The binder covers a patch of the target made of a helix near the end of the chain, a short strand and the loop that joins them. The target is a Mycolicibacterium protein annotated as cullin, an E3 ubiquitin ligase subunit, and the sequence may be a single domain of it. The binder is a nanobody (VHH).

Target sequence: MDALMNARPFSTEDVALLAKRYRGARGLQRLRTALPLVDGGAESPRETWLRLLFVDAGLPYPTTQYVVLDESGRYVRRLDMVWEEFRVGAEYDGEQHLTSRGQYVLDVQVSRVLQRLGWHVIHVIKEDWPTEVVAEARTALLARGWRPRK

Starting design: QVQLQESGGGLEQAGDSLRLSCAASGLTISDNAMGWFRQAPGKEREFVAYINRRGRFTYYTNSVKGRFTISRDNAKNTVYLQMNSLKPEDTAVYYCARASDVYEVDEEEEYDYWGQGTQVTVSS

In silico complex, binder last:
Amino acid sequence: MDALMNARPFSTEDVALLAKRYRGARGLQRLRTALPLVDGGAESPRETWLRLLFVDAGLPYPTTQYVVLDESGRYVRRLDMVWEEFRVGAEYDGEQHLTSRGQYVLDVQVSRVLQRLGWHVIHVIKEDWPTEVVAEARTALLARGWRPRK
Amino acid sequence: QVQLQESGGGLEQAGDSLRLSCAASGLTISDNAMGWFRQAPGKEREFVAYINRRGRFTYYTNSVKGRFTISRDNAKNTVYLQMNSLKPEDTAVYYCARASDVYEVDEEEEYDYWGQGTQVTVSS
């Protein structure tokens, strides 16, 4: 595991290679266990802020840095945080730009795969209001069977 | 002077389609989430649909999901409800409402401005 991460920034290509090695249900569980040990899995300050926003609003603690695989065990995406039981996820979309047609097409394709797999993914940008972000997450969780305690 | 005005209601046959409009005057709705509610005769007003400020997120009561679509045009200061596959059970007065800071999107107490309503009647 560490040999794939030595001396250089961890990339999404590196995650995809790891996902190919850990196929199937047991492989997926092993991949999820190994990912927090990889340097490229660190949560950014914006992702930390978003996670705490949800928790402070009374939503359950999400699982961070979650790898989604398709039906064939192929890598789809690493989501910033998820509520796996309910298939609700959230990402803080930074100022990384969709500056090319090729990148836009890839993002649309990933979104379609996530939707087919039953995920509701909240894409948070800096222009979003925190109250609306919480309302979307709460609504999605309730619609998928979450019930608040107390 | 501040008003939400619904239009487009009418008498329809079951299976028909109808589009409601909600135009705001004296206020700008582009910074607000918006909702549609309805009240059938003898019943309490119920939530129908929600759209957030930017229009990216929508949510529907189960009885209309797949048949109704909420949308907005912030340049026209207007919200719409497209109602397809109408059923007699959809007969109601339909109200447009503007949300303040909404936490529970389907709770009418979180909406601070309401229209006068438009009647939709669906015959079998």
């Amino acid at each position: 595991m560490d040999a794939l991460m030595n001396a250089r920034p961890f990339s999404t290509e590196d995650v995809a290679l790891l996902a190919k090695r850990y196929r199937g249900a047991r492989g997926l569980q092993r991949l999820r266990t190994a990912l927090p040990l990889v340097d490229g899995g660190a949560e950014s300050p914006r992702e930390t802020w978003l996670r705490l926003l949800f928790v402070d609003a009374g939503l359950p603690y999400p699982t961070t840095q979650y790898v989604v695989l398709d039906e064939s065990g192929r890598y789809v995406r690493r989501l910033d945080m998820v509520w796996e039981e309910f298939r609700v996820g959230a990402e803080y979309d930074g100022e990384q730009h969709l500056t090319s047609r090729g990148q836009y097409v890839l993002d649309v394709q990933v979104s379609r795969v996530l939707q087919r797999l039953g995920w509701h993914v909240i894409h948070v940008i800096k222009e979003d209001w925190p109250t609306e972000v919480v309302a979307e997450a709460r609504t999605a969780l309730l619609a998928r069977g979450w019930r608040p305690r107390k | 002077q501040v008003q939400l005005q619904e239009s487009g209601g009418g008498l329809e046959q079951a299976g028909d389609s109808l589009r409601l409009s909600c135009a705001a005057s004296g206020l700008t709705i582009s910074d607000n989430a918006m909702g549609w509610f309805r009240q059938a005769p003898g019943k309490e007003r119920e939530f129908v649909a929600y759209i957030n400020r930017r229009g990216r997120f929508t949510y529907y009561t189960n009885s209309v999901k797949g048949r109704f679509t909420i949308s907005r045009d912030n340049a026209k200061n207007t919200v719409y409800l497209q109602m397809n596959s109408l059923k007699p059970e959809d007969t109601a007065v339909y109200y447009c409402a503007r949300a303040s800071d909404v936490y529970e999107v389907d709770e009418e107490e979180e909406y601070d401005y309401w229209g006068q309503g438009t009647q939709v009647t669906v015959s079998s």

Every complex described here is modelled, and every outcome is a prediction drawn from those models. Numbering runs sequentially along each chain and follows no antibody scheme. Residues belong to the binder unless marked as the target's.

## Step 1: D31L and F57A

D31 in CDR1 rests against target W129, and F57 in CDR2 lies across target H120, E136 and T139. The D31L/F57A variant is predicted to be far less able to bind than the starting design. It has no reliable pose. Losing the broad aromatic contact is a plausible cause, though D31L may contribute.

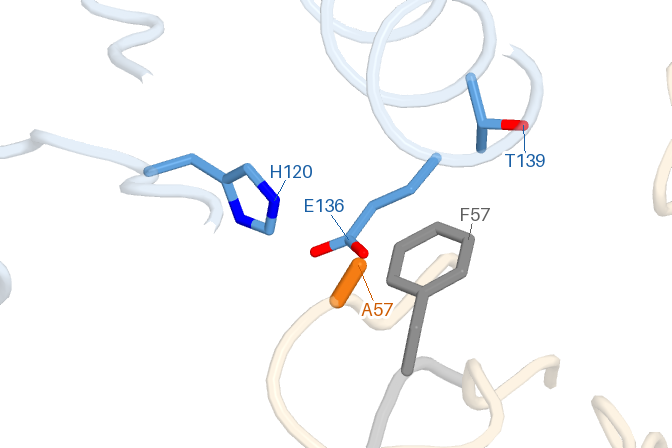
F57A with target H120, E136 and T139, showing the old side chain in gray, the new one in orange and target residues in blue. Dashes in these pictures mark polar contacts in a single prediction; the text goes by what most predictions agree on, which may be fewer bonds.

## Step 2: R54V and F57Y

R54 in CDR2 forms a salt bridge with target D128, while F57 touches target H120, E136 and T139. Per the model, binding after R54V and F57Y drops sharply. The variant cannot be placed with confidence. Valine cannot keep the charge pairing, and the added hydroxyl at 57 may also fit poorly.

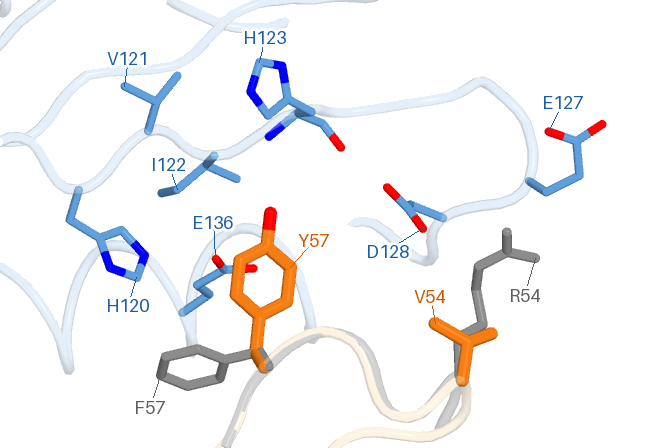
F57Y and R54V, overlaid on the earlier pose, with target H120, I122, H123, E127, D128 and E136.

## Step 3: R53N and V105P

R53 in CDR2 leans on target W129, hydrogen-bonds to the backbone of target E127 and bonds through its own backbone to target E132. V105 in CDR3 touches target T139. Owing to R53N and V105P, the modelled complex weakens greatly. No clear pose emerges. Asparagine may be too short to cover the target loop, and proline may distort CDR3.

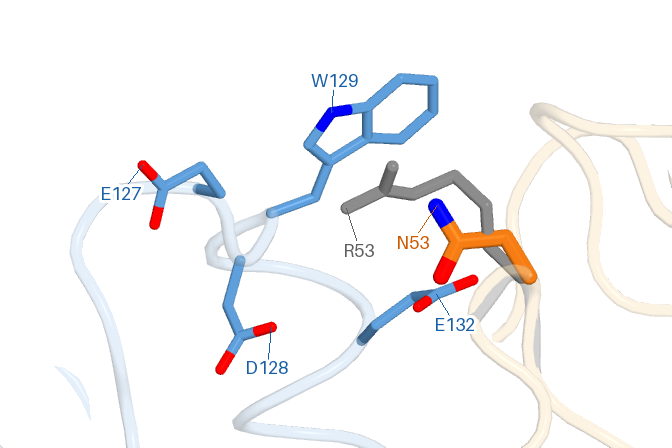
R53N, overlaid on the earlier pose, with target E127, D128, W129 and E132.

## Step 4: N52S and E104L

N52 in CDR2 sits against target E132, and E104 in CDR3 lies along target R138 in a salt bridge. Predicted engagement by the N52S/E104L variant wanes steeply. Its placement is uncertain, perhaps because serine falls short of the glutamate or because leucine gives up the charge pairing.

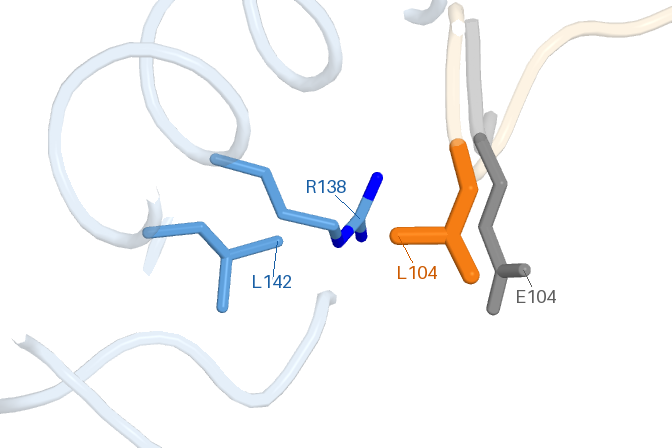
E104L with target R138 and L142.

## Step 5: D31Y and R56Y

D31 touches target W129, whereas R56 in CDR2 has no lasting partner on the target. The D31Y/R56Y variant is expected to bind far less well than the starting design. With no dependable pose, the contacts do not explain the loss.

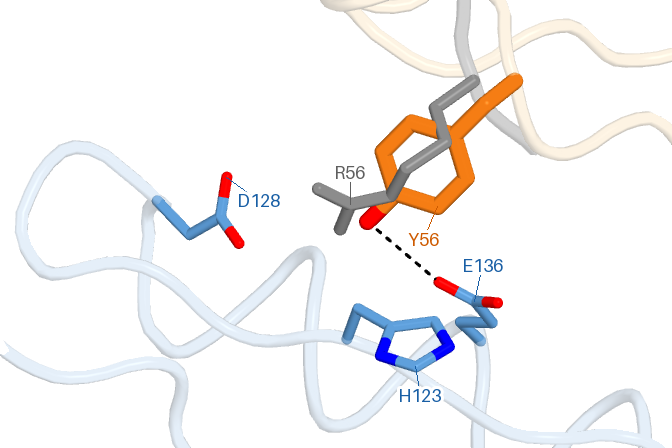
R56Y with target H123, D128 and E136.

## Step 6: A33G and N52F

A33 in CDR1 only grazes target E132, which N52 contacts more fully. Computed binding after A33G and N52F moves far downward. The variant finds no settled position. A phenyl ring may crowd the glutamate without offering a hydrogen bond, and glycine may loosen CDR1.

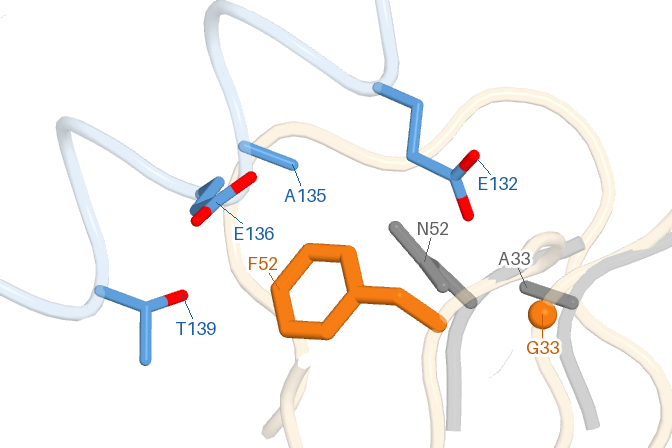
N52F and A33G with target E132, A135, E136 and T139.

## Step 7: Y50F and Y103F

Y50 in CDR2 brushes target E132, and Y103 in CDR3 rests on target V134 and R138. With Y50F and Y103F, the predicted complex weakens.

F103 keeps the tyrosine's contacts, while F50 has no steady partner. R54 gains target I125, F57 trades target H120 for target A135, and D31 leaves target W129. The missing hydroxyl at 50 may be the greater cost, but the pair does not isolate it.

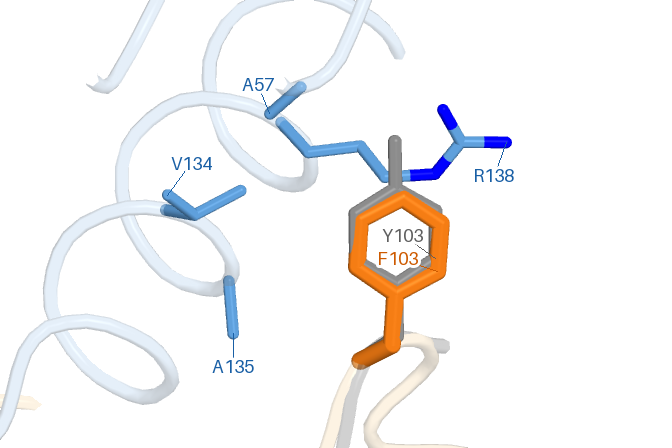
Y103F with target A57, V134, A135 and R138.

## Step 8: Y50L and N52S

Y50 and N52 both meet target E132, the tyrosine only lightly. Modelled engagement by the Y50L/N52S variant falls far below that of the starting design, which remains the best design so far. No trustworthy pose results. Step 4 shares both N52S and this outcome, suggesting that the asparagine matters.

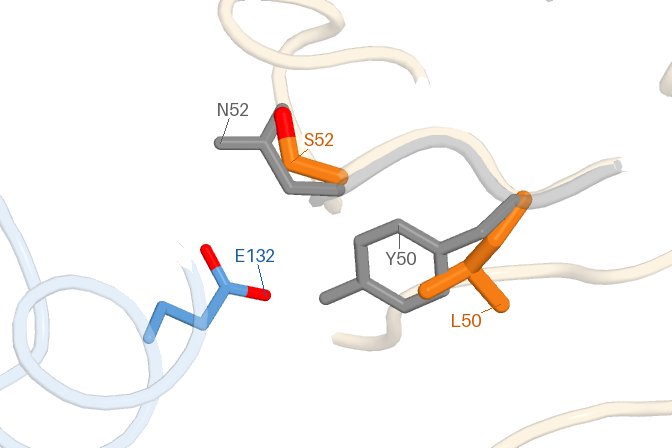
N52S and Y50L, overlaid on the earlier pose, with target E132.

## Step 9: V102T and E104Y

V102 in CDR3 skims target T131 and A135, and E104 pairs with target R138. The V102T/E104Y variant is predicted to be better able to bind, and both substitutions are carried forward.

T102 stays peripheral, while Y104 lies against target R138, possibly replacing the salt bridge with a cation–π interaction. R53 now presses on target E132, and D101 touches target T131 and hydrogen-bonds to target W129. These gains may outweigh what is lost: D31 leaves target W129, F57 leaves target H120, and R53 drops its bond to target E127.

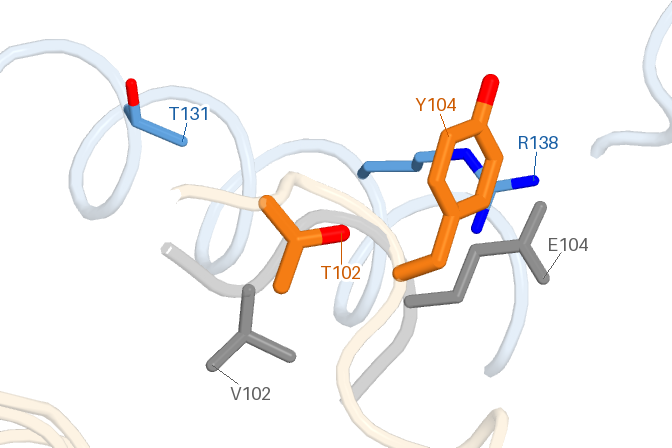
E104Y and V102T with target T131 and R138.

## Step 10: N32H and F57W

N32 in CDR1 just reaches target E132, and F57 now covers target A135, E136 and T139. Per the model, binding after N32H and F57W moves upward, making this the best design so far. H32 has no steady contact, and W57 covers the same helix residues as before. The larger indole probably fills this surface more fully, although an indirect effect of H32 is possible.

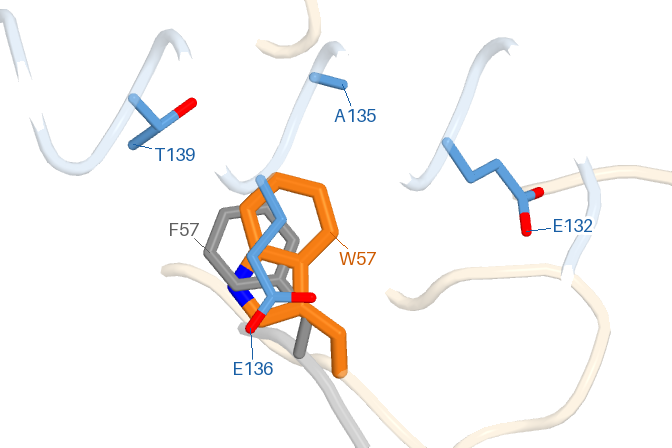
F57W with target E132, A135, E136 and T139.

## Step 11: A33M and W57F

A33 grazes target E132, and W57 spans target A135, E136 and T139. Owing to A33M and W57F, the computed complex weakens.

M33 reaches further onto target E132, but F57 retains only target E136. R54 gains target W129 as D101 loses its bond there, and Y103 exchanges target T131 for target A135. Reduced coverage at 57 is a likely cause, consistent with step 10.

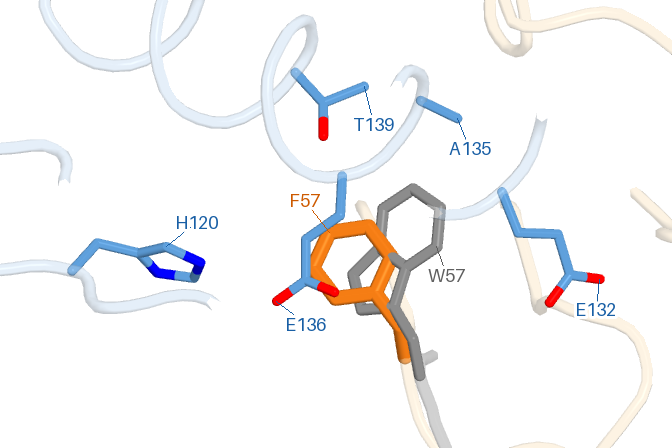
W57F with target H120, E132, A135, E136 and T139.

## Step 12: R54P and Y103V

In the best design so far, R54 rests on target E127, and Y103 on target A57, T131 and V134. Predicted engagement by the R54P/Y103V variant wanes.

P54 hardly reaches target E132, and V103 shifts to target V134, A135 and R138. R53 regains its bond to the backbone of target E127, but its packing and salt bridge with target E132 disappear, as does the hydrogen bond from N52. Proline may reshape CDR2 enough to loosen this hold.

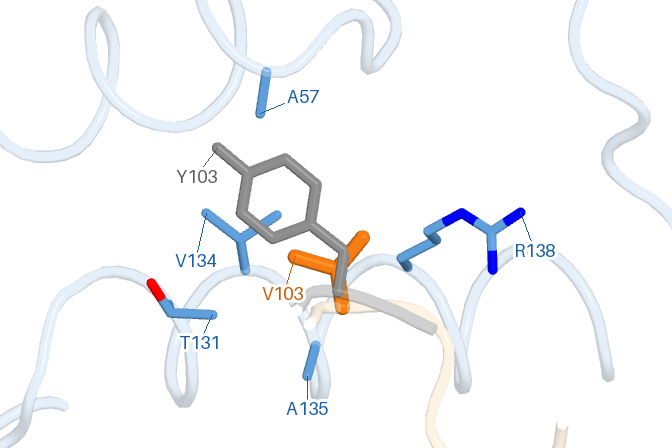
Y103V with target A57, T131, V134, A135 and R138.

## Step 13: A33M and Y103F

A33 has only a glancing contact with target E132, and Y103 sits on target A57, T131 and V134. The A33M/Y103F variant is expected to bind better, and both substitutions are kept.

M33 lies against target E132, and F103 adds target A135 to the tyrosine's contacts. W57 moves from target A135 and T139 onto target I122, E132 and V133, while D101 loses its bond to target W129. Closer nonpolar packing may explain the gain. Each substitution also appears in a losing pair (steps 7 and 11), so its partner or the surrounding sequence evidently matters.

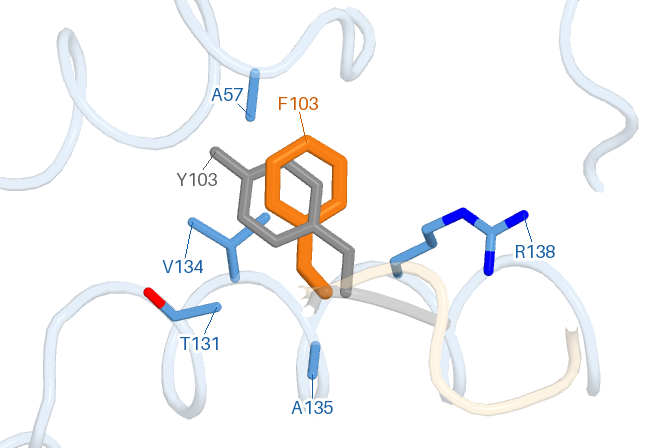
Y103F with target A57, T131, V134, A135 and R138.

## Step 14: D101R and D106Q

In CDR3, D101 touches and hydrogen-bonds to target T131, and D106 forms a salt bridge with target R138. Modelled binding after D101R and D106Q falls far below the best design so far. The pose becomes indeterminate. Removing these acids and adding a long positive side chain probably disrupts the polar anchors of CDR3.

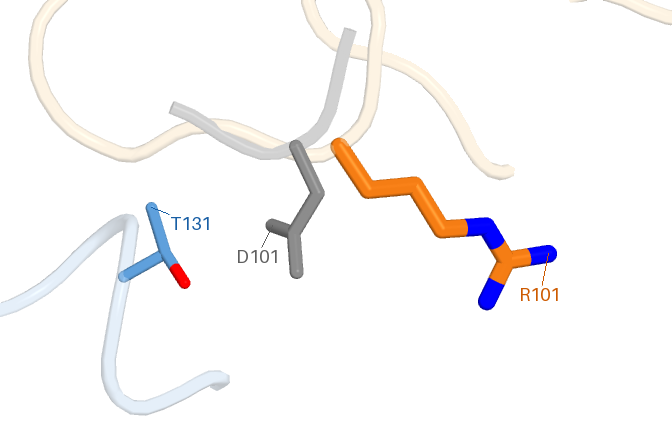
D101R, overlaid on the earlier pose, with target T131.

## Step 15: R54K and Y59M

R54 now only brushes target I125, and Y59 in CDR2 rests on target T139. With R54K and Y59M, the predicted complex weakens. K54 has no lasting contact and M59 still meets target T139, so the contacts offer little explanation.

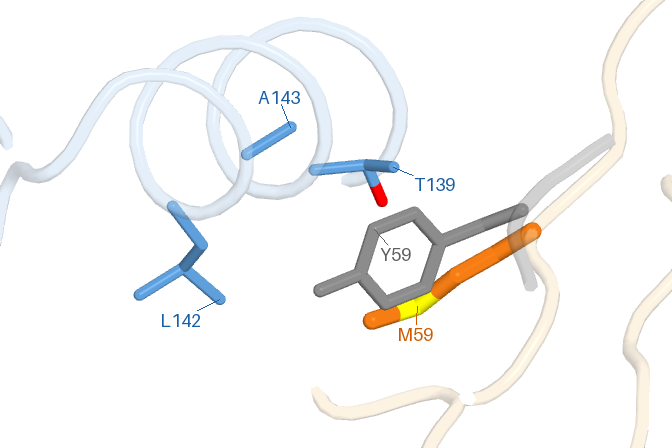
Y59M with target T139, L142 and A143.

## Step 16: M33L and N52A

M33 and N52 both press on target E132, and N52 also hydrogen-bonds to it. Computed engagement by the M33L/N52A variant wanes sharply.

L33 and A52 scarcely reach the glutamate, and F103 loses target T131. Y50 gains a hydrogen bond to target E136, R56 packs against target D128 and Y59 reaches target A143. These additions apparently cannot make up for releasing target E132.

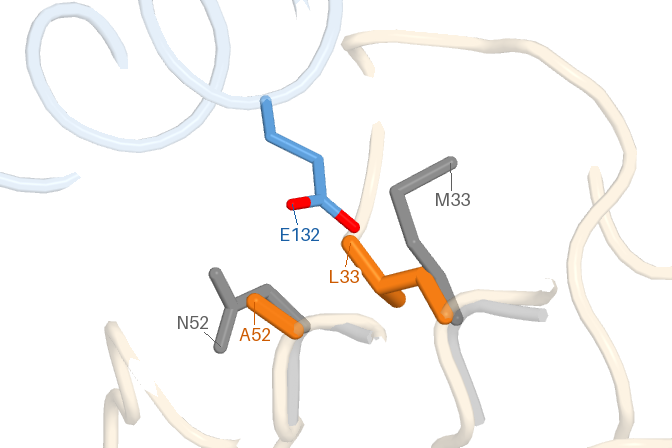
N52A and M33L with target E132.

## Step 17: R53I and F103S

R53 lies against target W129 and E132, holding the latter by a salt bridge and a backbone hydrogen bond. F103 covers target A57, T131, V134 and A135. The R53I/F103S variant is predicted to be far less able to bind. It has no convincing pose, probably because isoleucine lacks the charge, serine lacks the nonpolar bulk, or both.

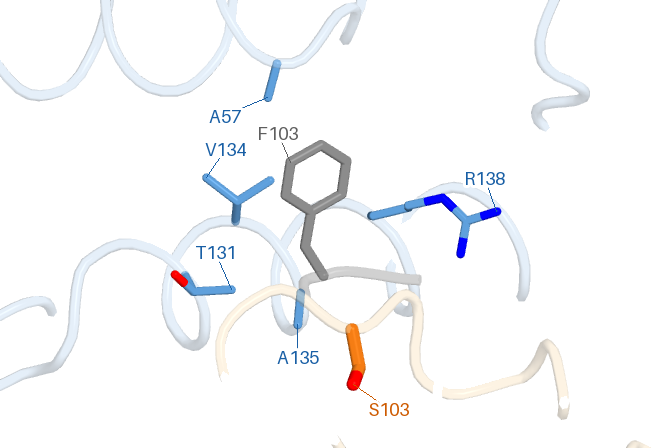
F103S, overlaid on the earlier pose, with target A57, T131, V134, A135 and R138.

## Step 18: M33P and R53S

M33 touches target E132, while R53 pairs with that glutamate and leans on target W129. Per the model, binding after M33P and R53S moves downward.

P33 still meets target E132, and S53 hydrogen-bonds to it through both backbone and side chain. N52 stops packing there, R54 gains target I125, and W57 trades target I122 for target A135. R56 swaps its bond to the backbone of target H123 for a salt bridge with target E136. Serine seems to replace arginine only partly, lacking the charge and the reach to target W129.

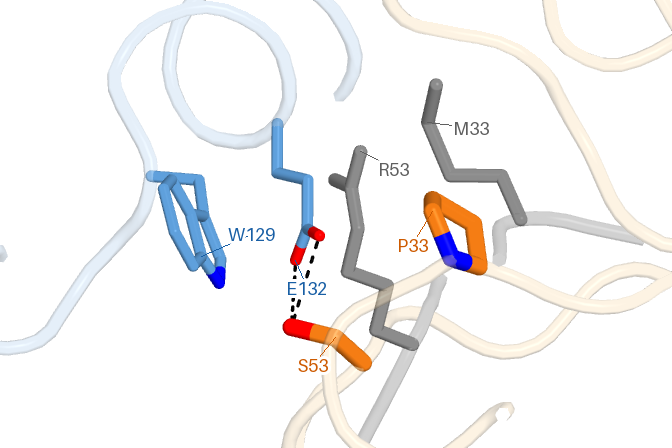
R53S and M33P with target W129 and E132.

## The best design

The overall best is the design from step 13, which is predicted to bind far better than the start and has a confidently modelled interface. It carries N32H, A33M, F57W, V102T, Y103F and E104Y.

Final sequence: QVQLQESGGGLEQAGDSLRLSCAASGLTISDHMMGWFRQAPGKEREFVAYINRRGRWTYYTNSVKGRFTISRDNAKNTVYLQMNSLKPEDTAVYYCARASDTFYVDEEEEYDYWGQGTQVTVSS

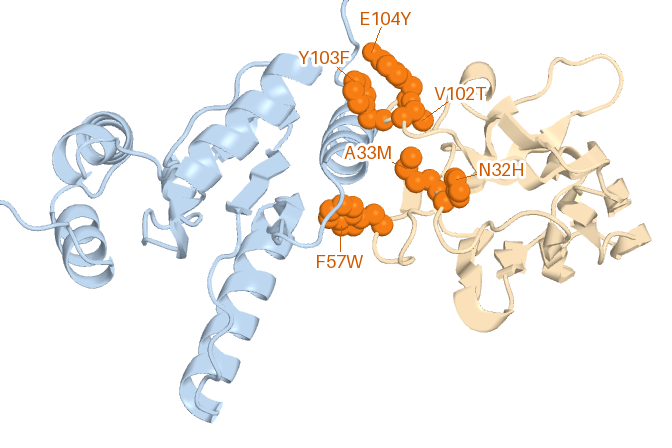
The whole final complex, with the target pale blue, the binder pale orange and the side chains that differ from the start as orange spheres.

## What this target wants

Substitutions come in pairs throughout, so preferences at single positions are inferences. The predictions favor surrounding target E132 with a long nonpolar side chain (M33), a hydrogen-bonding amide (N52) and a positive charge (R53) that also reaches target W129. They favor a large aromatic at 57, where tryptophan spans target I122, D128, E132, V133 and E136. Alongside it, R56 holds target D128 and the backbone of target H123, and Y59 rests on target T139.

In CDR3, the predictions favor an aromatic ring at 103 on the largely nonpolar patch of target A57, T131, V134 and A135, with D101 bonding to target T131. Target R138 is best met by tyrosine at 104, with D106 and E107 supplying negative charge.

The models disfavor every variant that replaces N52, R53 or R54, shrinks position 57, removes the ring at 103, or strips the acids from 101 and 106 together. Replacing Y50 or Y59 also accompanies weaker predicted binding.